# Fitting a minibinder to the loops of GldH

The surface covered by this minibinder was a cluster of loops on GldH, a bacterial gliding motility lipoprotein. It mixed nonpolar and aromatic side chains with charged groups and exposed backbone, and the 69-residue binder lay across it with its third and fourth helices.

Target sequence: MVNNLFRILIFLIIMISCNEKKLIDKFKDFDQRGWISNTPSIFNFSTKDLDYITNVSLRIKYDIEYPYQNLYYNFNILDSIDTIVKKELNEMILFDEINGKPLGSGISKTFILDEKIIENLTLKKNSSFSIHIYQKMREKNLIGIKSIGVLVKKN

Starting binder: MNEELEKMDDIPKEIKVEFLQKLREAKKKAKSEEELYYMARIIADEYAKEGYENLQKRAFKILERVIEE

The two are predicted to dock like this:
């Protein structure tokens, strides 16, 4: 009885430790209309009583039938005052240009690709942030991107 | 003729026929459905580079009909 309670407490401590490094780890799904141009995907998160040095990753879940080899996107991070990161007209390569294979990992017809897009970003303590991501593929309704996600994690 | 291709008024008939023939050749060569999708993507990308971006957009719907033949 005591050993089981002790094991539960250790497991909980381990889980809390692992999660302390991630400020946000979320996906947002697109419905049947696809990813609408000029409508950002928005991810909100905050810091606690410590400054953080972080890495930021963009995560894409996409369909084998996505028509393009790449994805052009804008990636902005705002705090309460300013835009602190402004990355425009970036490109993520989703399929190999020579052999047509997806560069993401997956089974069957859906793949996930993660790319670290910002390294060593300092985020001030006690602050709120908003990540805004736009597709820039010249499609009003971009079909074939199932989800977009962000991971912000402490170094 | 392939229903998806016939709807594409902005593509010359000779290009439609050529594209369809390349997909059929890929179907004969492909050793799996996955390989067929990879080959079809390369074909579609080549035509998009020549200005036929609408073929790229609809390539997999067109391929679906080729698979059903």
């Amino acid at each position: 009885m005591v050993n089981n309670l002790f094991r539960i407490l250790i497991f909980l401590i381990i889980m809390i430790s692992c999660n302390e490094k991630k400020l946000i780890d979320k996906f947002k799904d697109f419905d049947q209309r696809g990813w609408i141009s000029n409508t950002p995907s928005i991810f909100n998160f905050s810091t606690k009583d410590l400054d953080y040095i972080t890495n930021v990753s963009l995560r894409i879940k996409y369909d084998i039938e996505y028509p393009y080899q790449n994805l052009y996107y804008n990636f902005n991070i705002l705090d309460s005052i300013d835009t602190i990161v402004k990355k425009e007209l970036n490109e993520m390569i989703l399929f190999d240009e020579i052999n047509g294979k997806p560069l993401g990992s997956g089974i069957s017809k859906t793949f996930i690709l993660d790319e670290k897009i910002i390294e060593n970003l300092t985020l001030k303590k006690n602050s709120s942030f908003s990540i805004h991501i736009y597709q820039k593929m010249r499609e009003k309704n971009l079909i074939g991107i199932k989800s977009i996600g962000v991971l912000v994690k402490k170094n | 003729m392939n229903e998806e291709l016939e709807k594409m008024d902005d593509i010359p008939k000779e290009i439609k026929v050529e594209f369809l023939q390349k997909l059929r050749e890929a179907k004969k060569k492909a050793k799996s459905e996955e390989e067929l999708y990879y080959m079809a993507r390369i074909i579609a990308d080549e035509y998009a580079k020549e200005g036929y971006e609408n073929l790229q957009k609809r390539a997999f719907k067109i391929l679906e009909r080729v698979i059903e033949e």

All structures were computed, and each effect on binding reflects how a structure prediction model judged the interface, with nothing measured.

On helix 3 of the binder, Y37 met target I64, E65 and K109, while Y38, R41 and I42 covered the target loop running from F95 to P102. R41 also reached the backbone between target I64 and Y68. On helix 4, Q56, K57 and F60 faced target Y68, E139 and E65, respectively. Every design was built from and compared with the current lead, initially this starting binder. Substitutions always refer to the binder.

## The two contact helices

Design 1 combined Y37→F, Q56→Y and K57→N, and was predicted to bind far more weakly. No reliable complex emerged. Phenylalanine lacked the hydroxyl that had let Y37 hydrogen-bond to target E65 and K109, and asparagine could not reproduce the salt bridge to target E139. A bulky ring had also arrived beside target Y68, so the blame could not be assigned.

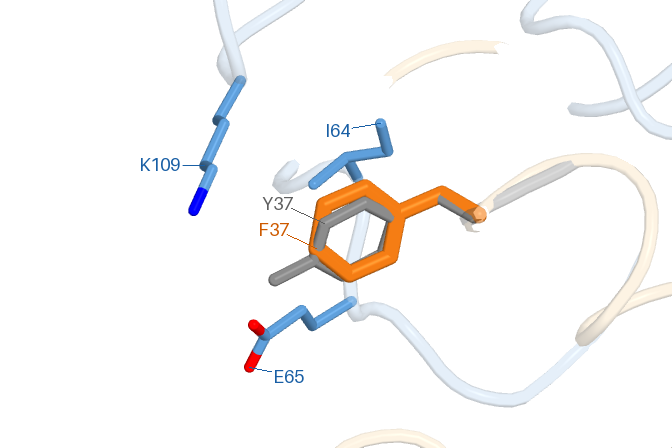
Y37→F overlaid on the lead's pose near target I64, E65 and K109, with the old side chain gray, the new one orange and target residues blue. The close-ups each come from a single predicted structure, whose polar contacts are dashed; a bond that most other predictions lack is treated as absent in the text.

Design 2, with E33→A, Q56→S and F60→Y, ranked far worse and had no dependable placement. E33 had only grazed target K109. Serine may have been too short to reach target Y68, or the added hydroxyl may have fitted poorly where F60 had rested against target E65.

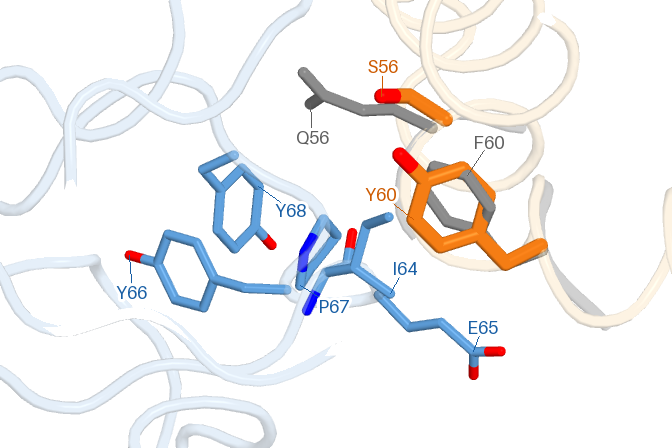
F60→Y and Q56→S overlaid on the lead's pose beside target I64 to Y68.

Y38→L, R41→Q and F60→E together put design 3 far behind in the prediction, with its position unresolved. Y38 had covered target G100, K101 and P102, and R41 had anchored to target backbone. Both were shortened, while the new glutamate risked repulsion from target E65.

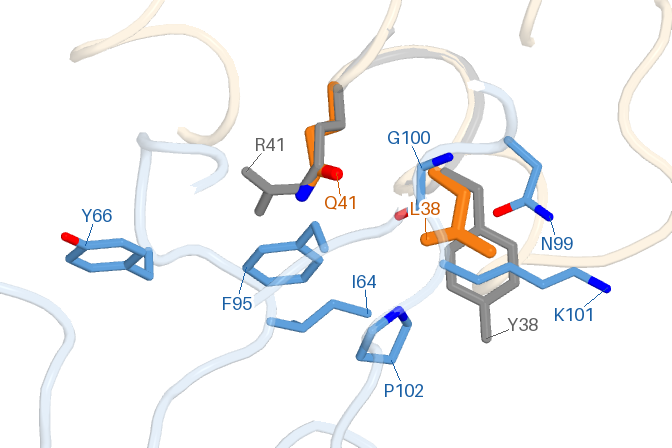
R41→Q and Y38→L overlaid on the lead's pose near target Y66, F95 and N99 to P102.

Design 4 carried R41→M alone. It ranked far worse, and the model could not dock it with confidence. Arginine had hydrogen-bonded to the backbone of target I64, Y66 and Y68 while lying against F95 and G100. Methionine could imitate its nonpolar stem but not its hydrogen-bonding tip, which apparently mattered in this setting.

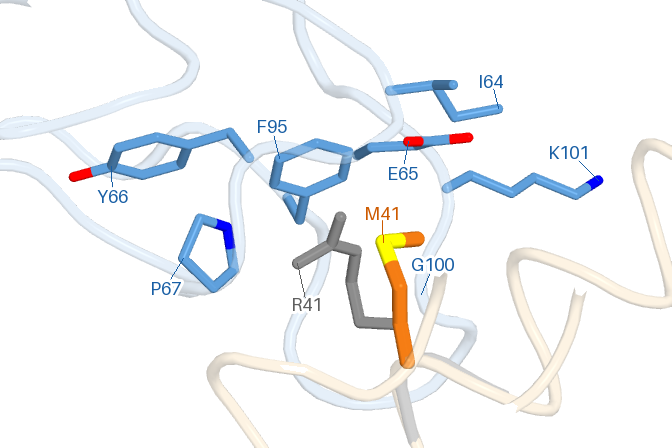
R41→M overlaid on the lead's pose among target I64 to P67, F95 and G100.

With Y38→N, design 5 was predicted to bind more weakly. The smaller residue kept target G100 but lost K101 and P102. Binder R41 also rearranged, gaining contact with target P67, Y68 and Q69 while losing G100 and its hydrogen bond to the Y68 backbone. Here the ring seemed to help both cover the loop and position the arginine.

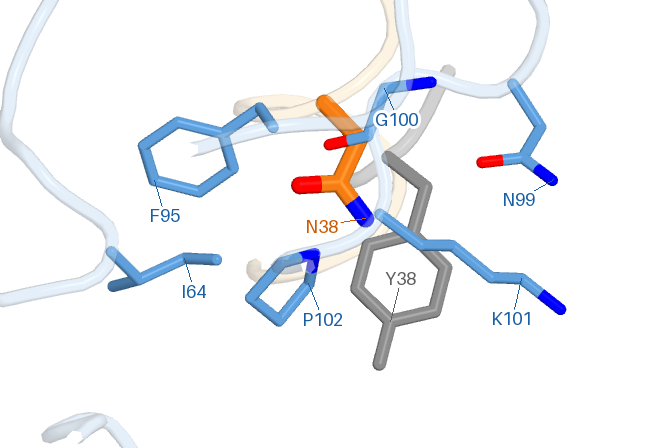
Y38→N beside target N99, G100, K101 and P102.

F60→K left design 6 far behind in the prediction, without a trustworthy binding mode. A positive charge near target E65 might have looked attractive, but the result suggested that a flat, nonpolar ring suited this spot better than a flexible, charged chain.

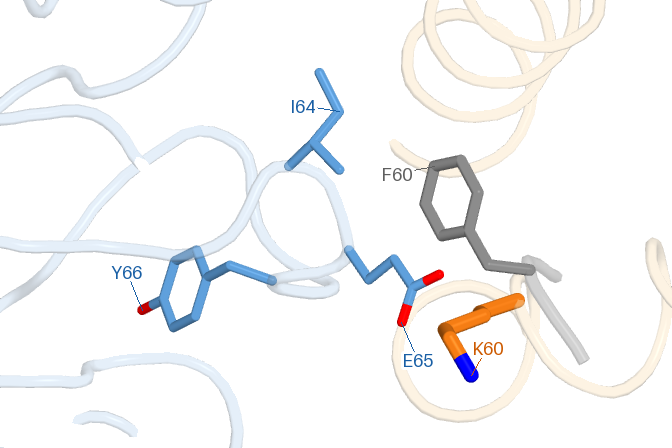
F60→K beside target I64, E65 and Y66.

Design 7 introduced R41→P, Q56→V and F60→L and ranked far worse, with no settled complex. Proline removed the arginine's hydrogen bonds and probably strained helix 3. The other substitutions offered smaller surfaces to target Y68 and E65.

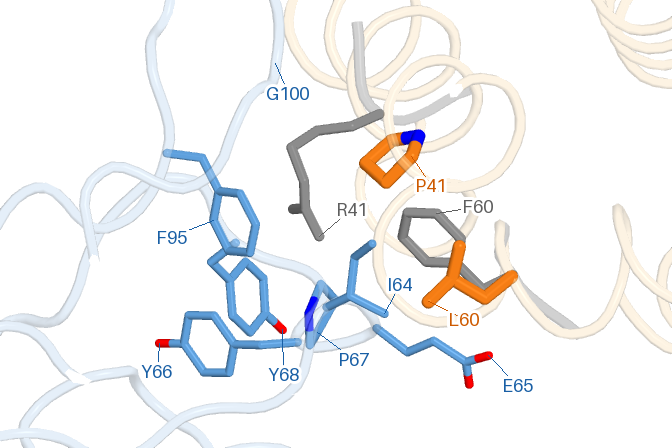
R41→P and F60→L overlaid on the lead's pose near target I64 to Y68, F95 and G100.

## Around target P67 and Y68

Design 8, with A59→H, was predicted to bind more tightly. Alanine had made no steady contact, whereas histidine reached target P67, and binder F60 gained contact with target I64. Aromatic rings often sit favorably against proline, which may have outweighed the loss of binder Y37's contact and hydrogen bond with target E65. This design became the current lead.

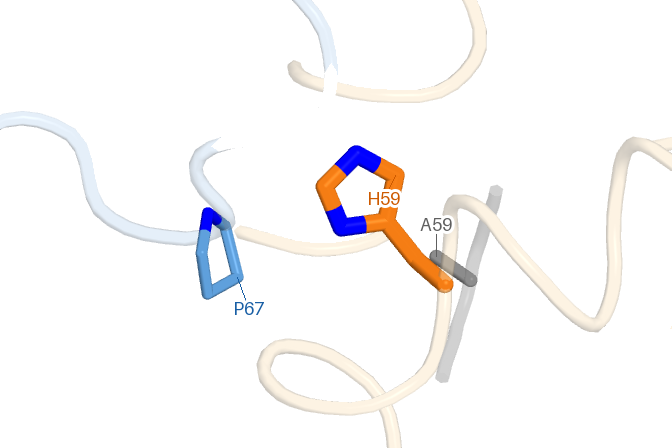
A59→H beside target P67.

Design 9 made the substitution Q56→W and was predicted to bind far more weakly. Glutamine had rested against target Y68. Tryptophan could in principle have stacked there, but no convincing complex formed, perhaps because the large indole did not fit.

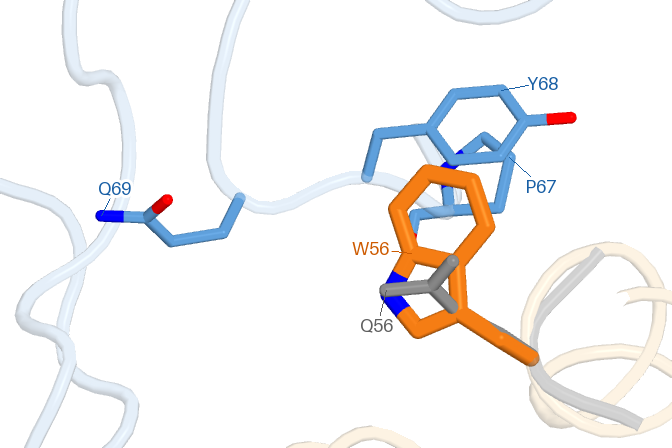
Q56→W overlaid on the lead's pose beside target P67, Y68 and Q69.

Design 10 brought together Y38→R, Q56→I and F60→L. It ranked far worse and could not be placed reliably. Arginine put positive charge near target K101, isoleucine changed the shape facing Y68, and leucine replaced the ring against I64 and E65. Any of these could have contributed.

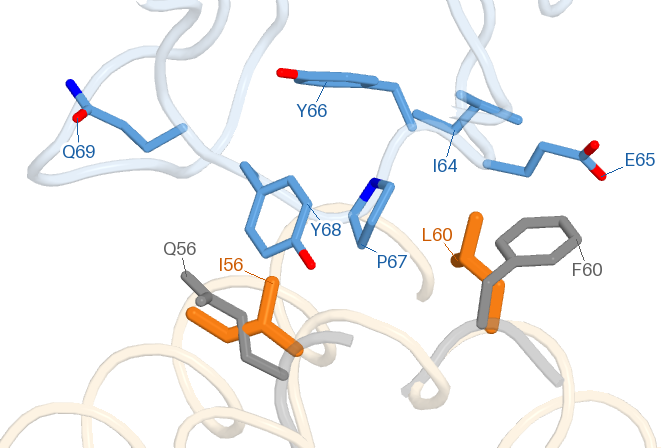
F60→L and Q56→I overlaid on the lead's pose along target I64 to Q69.

## The target loop from F95 to P102 and its neighbors

Design 11 repeated R41→M, now alongside H59, and came out far behind in the prediction. In the current lead, arginine had hydrogen-bonded to the backbone of target I64, Y66, P67 and Y68. The histidine evidently could not offset that loss, since the binding mode was again uncertain.

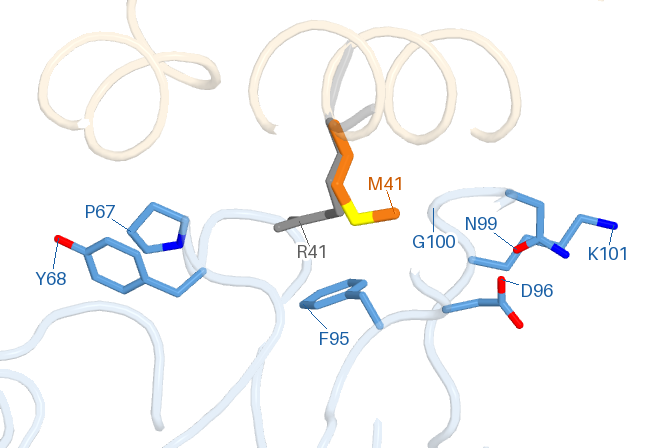
R41→M overlaid on the lead's pose near target P67, Y68, F95 and G100.

Design 12 combined Y38→N, R41→M and D45→I, and ranked better. N38 touched target G100 and K101 but not P102. M41 kept target F95 and G100 without the backbone hydrogen bonds. Where D45 had only brushed target Q69, isoleucine lay against both Q69 and E97.

Y38→N and R41→M had each ranked worse alone, so their effects depended on context. Replacing an acid near target E97 with a nonpolar residue may have relieved repulsion and formed a hydrophobic patch with M41. D45→I was never tested alone, however, so the credit belonged to the combination. All three were carried into the current lead.

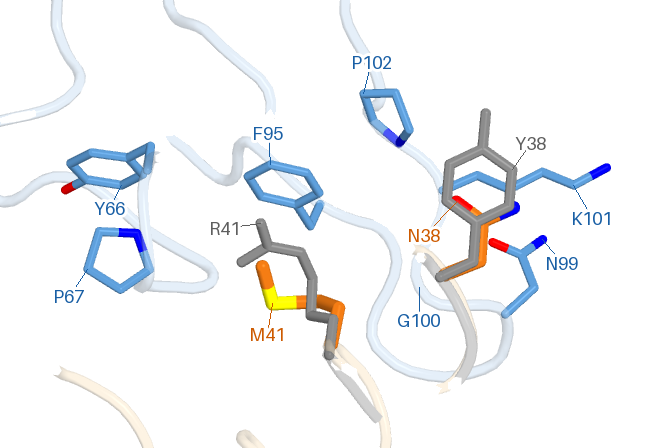
R41→M and Y38→N near target F95, G100, K101 and P102.

With M41→L, K57→F and F60→L, design 13 was predicted to bind far more weakly and had no clear docking position. K57 had touched target Y68 and paired with E139, an ionic interaction unavailable to phenylalanine. The leucines also reshaped the surfaces facing target F95 and G100, and I64 and E65.

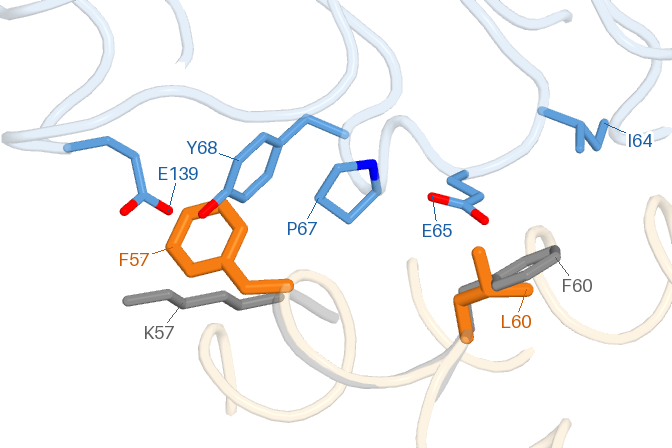
K57→F and F60→L overlaid on the lead's pose near target I64, E65, Y68 and E139.

I42→V moved design 14 ahead in the prediction. Isoleucine had touched target I98, N99 and G100, whereas valine touched only N99. The contacts did not explain the gain, although a smaller side chain may have let the loop settle more comfortably. This design took over as the current lead.

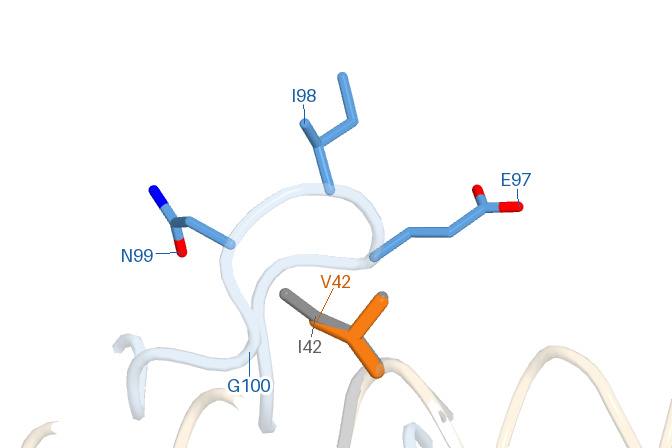
I42→V beside target E97 to G100.

Design 15, carrying N38→K, ranked worse. Lysine touched target G100 and K101, just as asparagine had. Repulsion from K101 was a plausible cause.

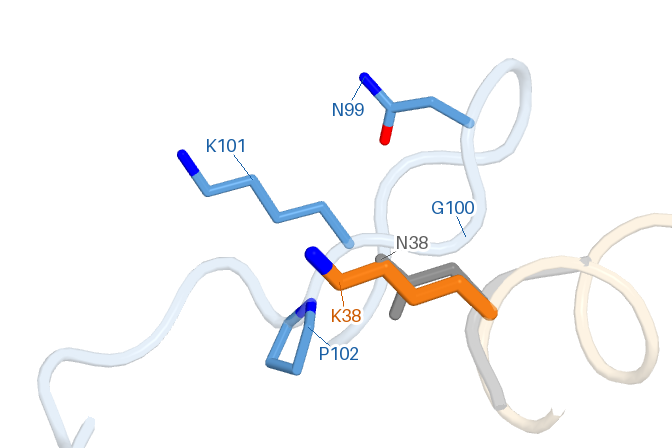
N38→K beside target N99 to P102.

## The charged rim and helix 4

Design 16 isolated K57→F and was predicted to bind far more weakly, with no credible complex. Lysine had lain against target E139 and formed a salt bridge with it. An uncharged ring could not complement that carboxylate, which suggested that the ion pair was important. The same loss could have sufficed to undo design 13.

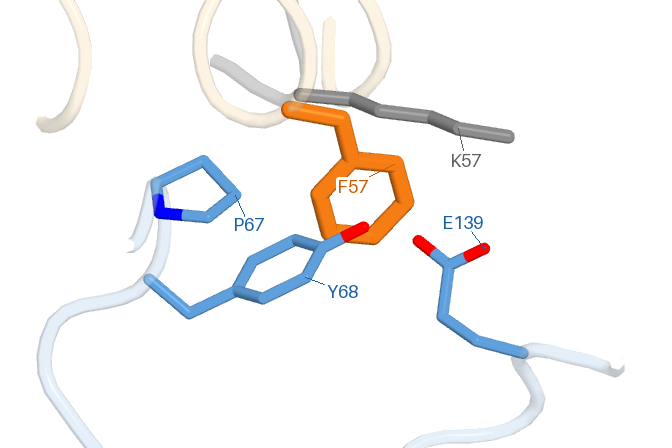
K57→F overlaid on the lead's pose near target P67, Y68 and E139.

Design 17, with Q56→M, H59→Y and E64→Y, ranked far worse, and its placement was doubtful. Removing binder E64 should have eased a like-charge approach to target E65. Any benefit was apparently outweighed by the altered fit against target Y68 and P67, or by the bulk of the new ring at position 64.

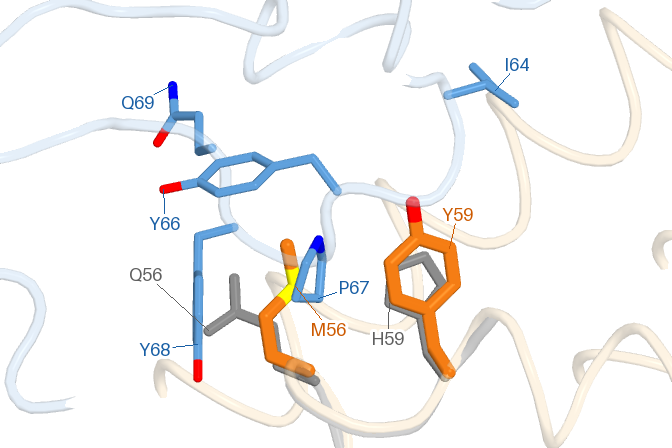
Q56→M and H59→Y overlaid on the lead's pose near target Y66 to Q69.

E33→K, V42→K and K49→F sent design 18 far behind in the prediction, with no well-defined complex. In the current lead, E33 had formed a salt bridge with target K109, and K49 another with target E97. These substitutions removed both and put a long, charged residue beside target N99, so their separate costs remained unknown.

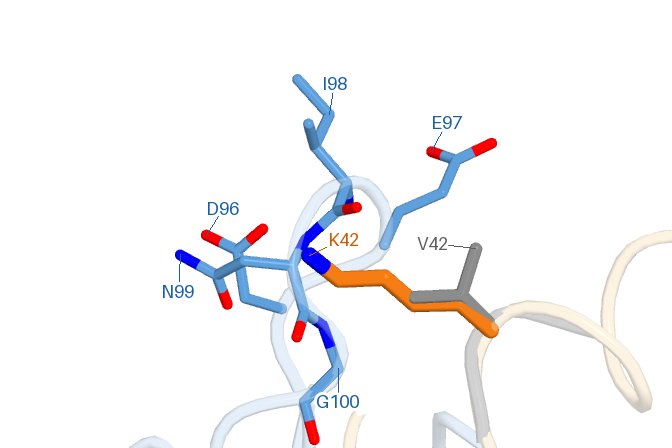
V42→K overlaid on the lead's pose beside target D96 to G100.

Design 19 combined E53→Q, Q56→E and F60→I and was predicted to bind far more weakly. The binder shifted on the target. Position 53 had no steady contact before or after, but position 56 lost target Y68, position 60 lost I64 and E65, and binder Y37 parted from target K109. Q56 and F60 had probably helped hold the original alignment.

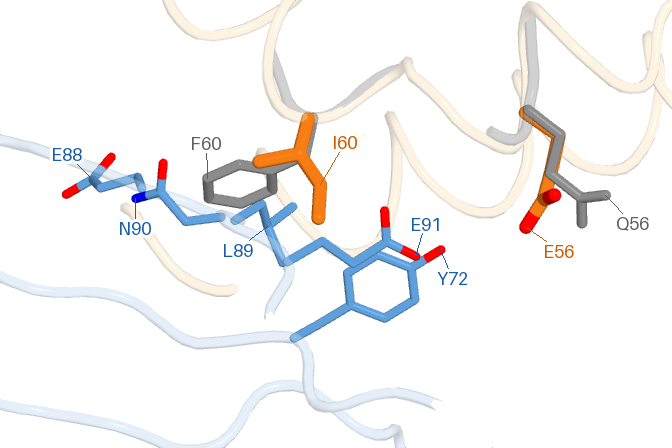
F60→I and Q56→E, with the earlier binder overlaid on the new pose, near target Y72 and E88 to E91.

## What the GldH surface favors

Design 14 was the best overall. It carried Y38→N, R41→M, I42→V, D45→I and A59→H, ranked far better than the starting binder, and had a confidently predicted interface.

Final binder: MNEELEKMDDIPKEIKVEFLQKLREAKKKAKSEEELYNMAMVIAIEYAKEGYENLQKRHFKILERVIEE

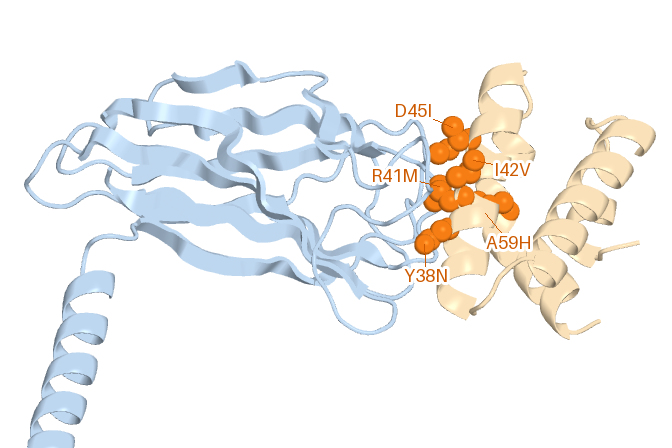
The final complex, with the target pale blue, the binder pale orange and side chains that differ from the start as orange spheres.

On binder helix 4, the predictions favored a positive K57 opposite target E139, a phenylalanine at 60 against target I64 and E65, and a histidine at 59 against target P67. Glutamine at 56, beside target Y68, was never improved upon, although most alternatives there and at 60 came with other substitutions.

On helix 3, they favored a set of residues: a small, neutral N38 by target G100 and K101, a nonpolar M41 against F95 and G100, and I45 against Q69 and E97. A compact V42 suited target N99. Binder Y37 hydrogen-bonded to target K109, and E33 and K49 paired with target K109 and E97, though none of these was tested alone.

The predictions argued against lysine at 38 or 60, tryptophan at 56, and trading the charge at 57 for a ring. They also argued against giving up R41's backbone hydrogen bonds in isolation, since methionine there was favored only when positions 38 and 45 changed with it.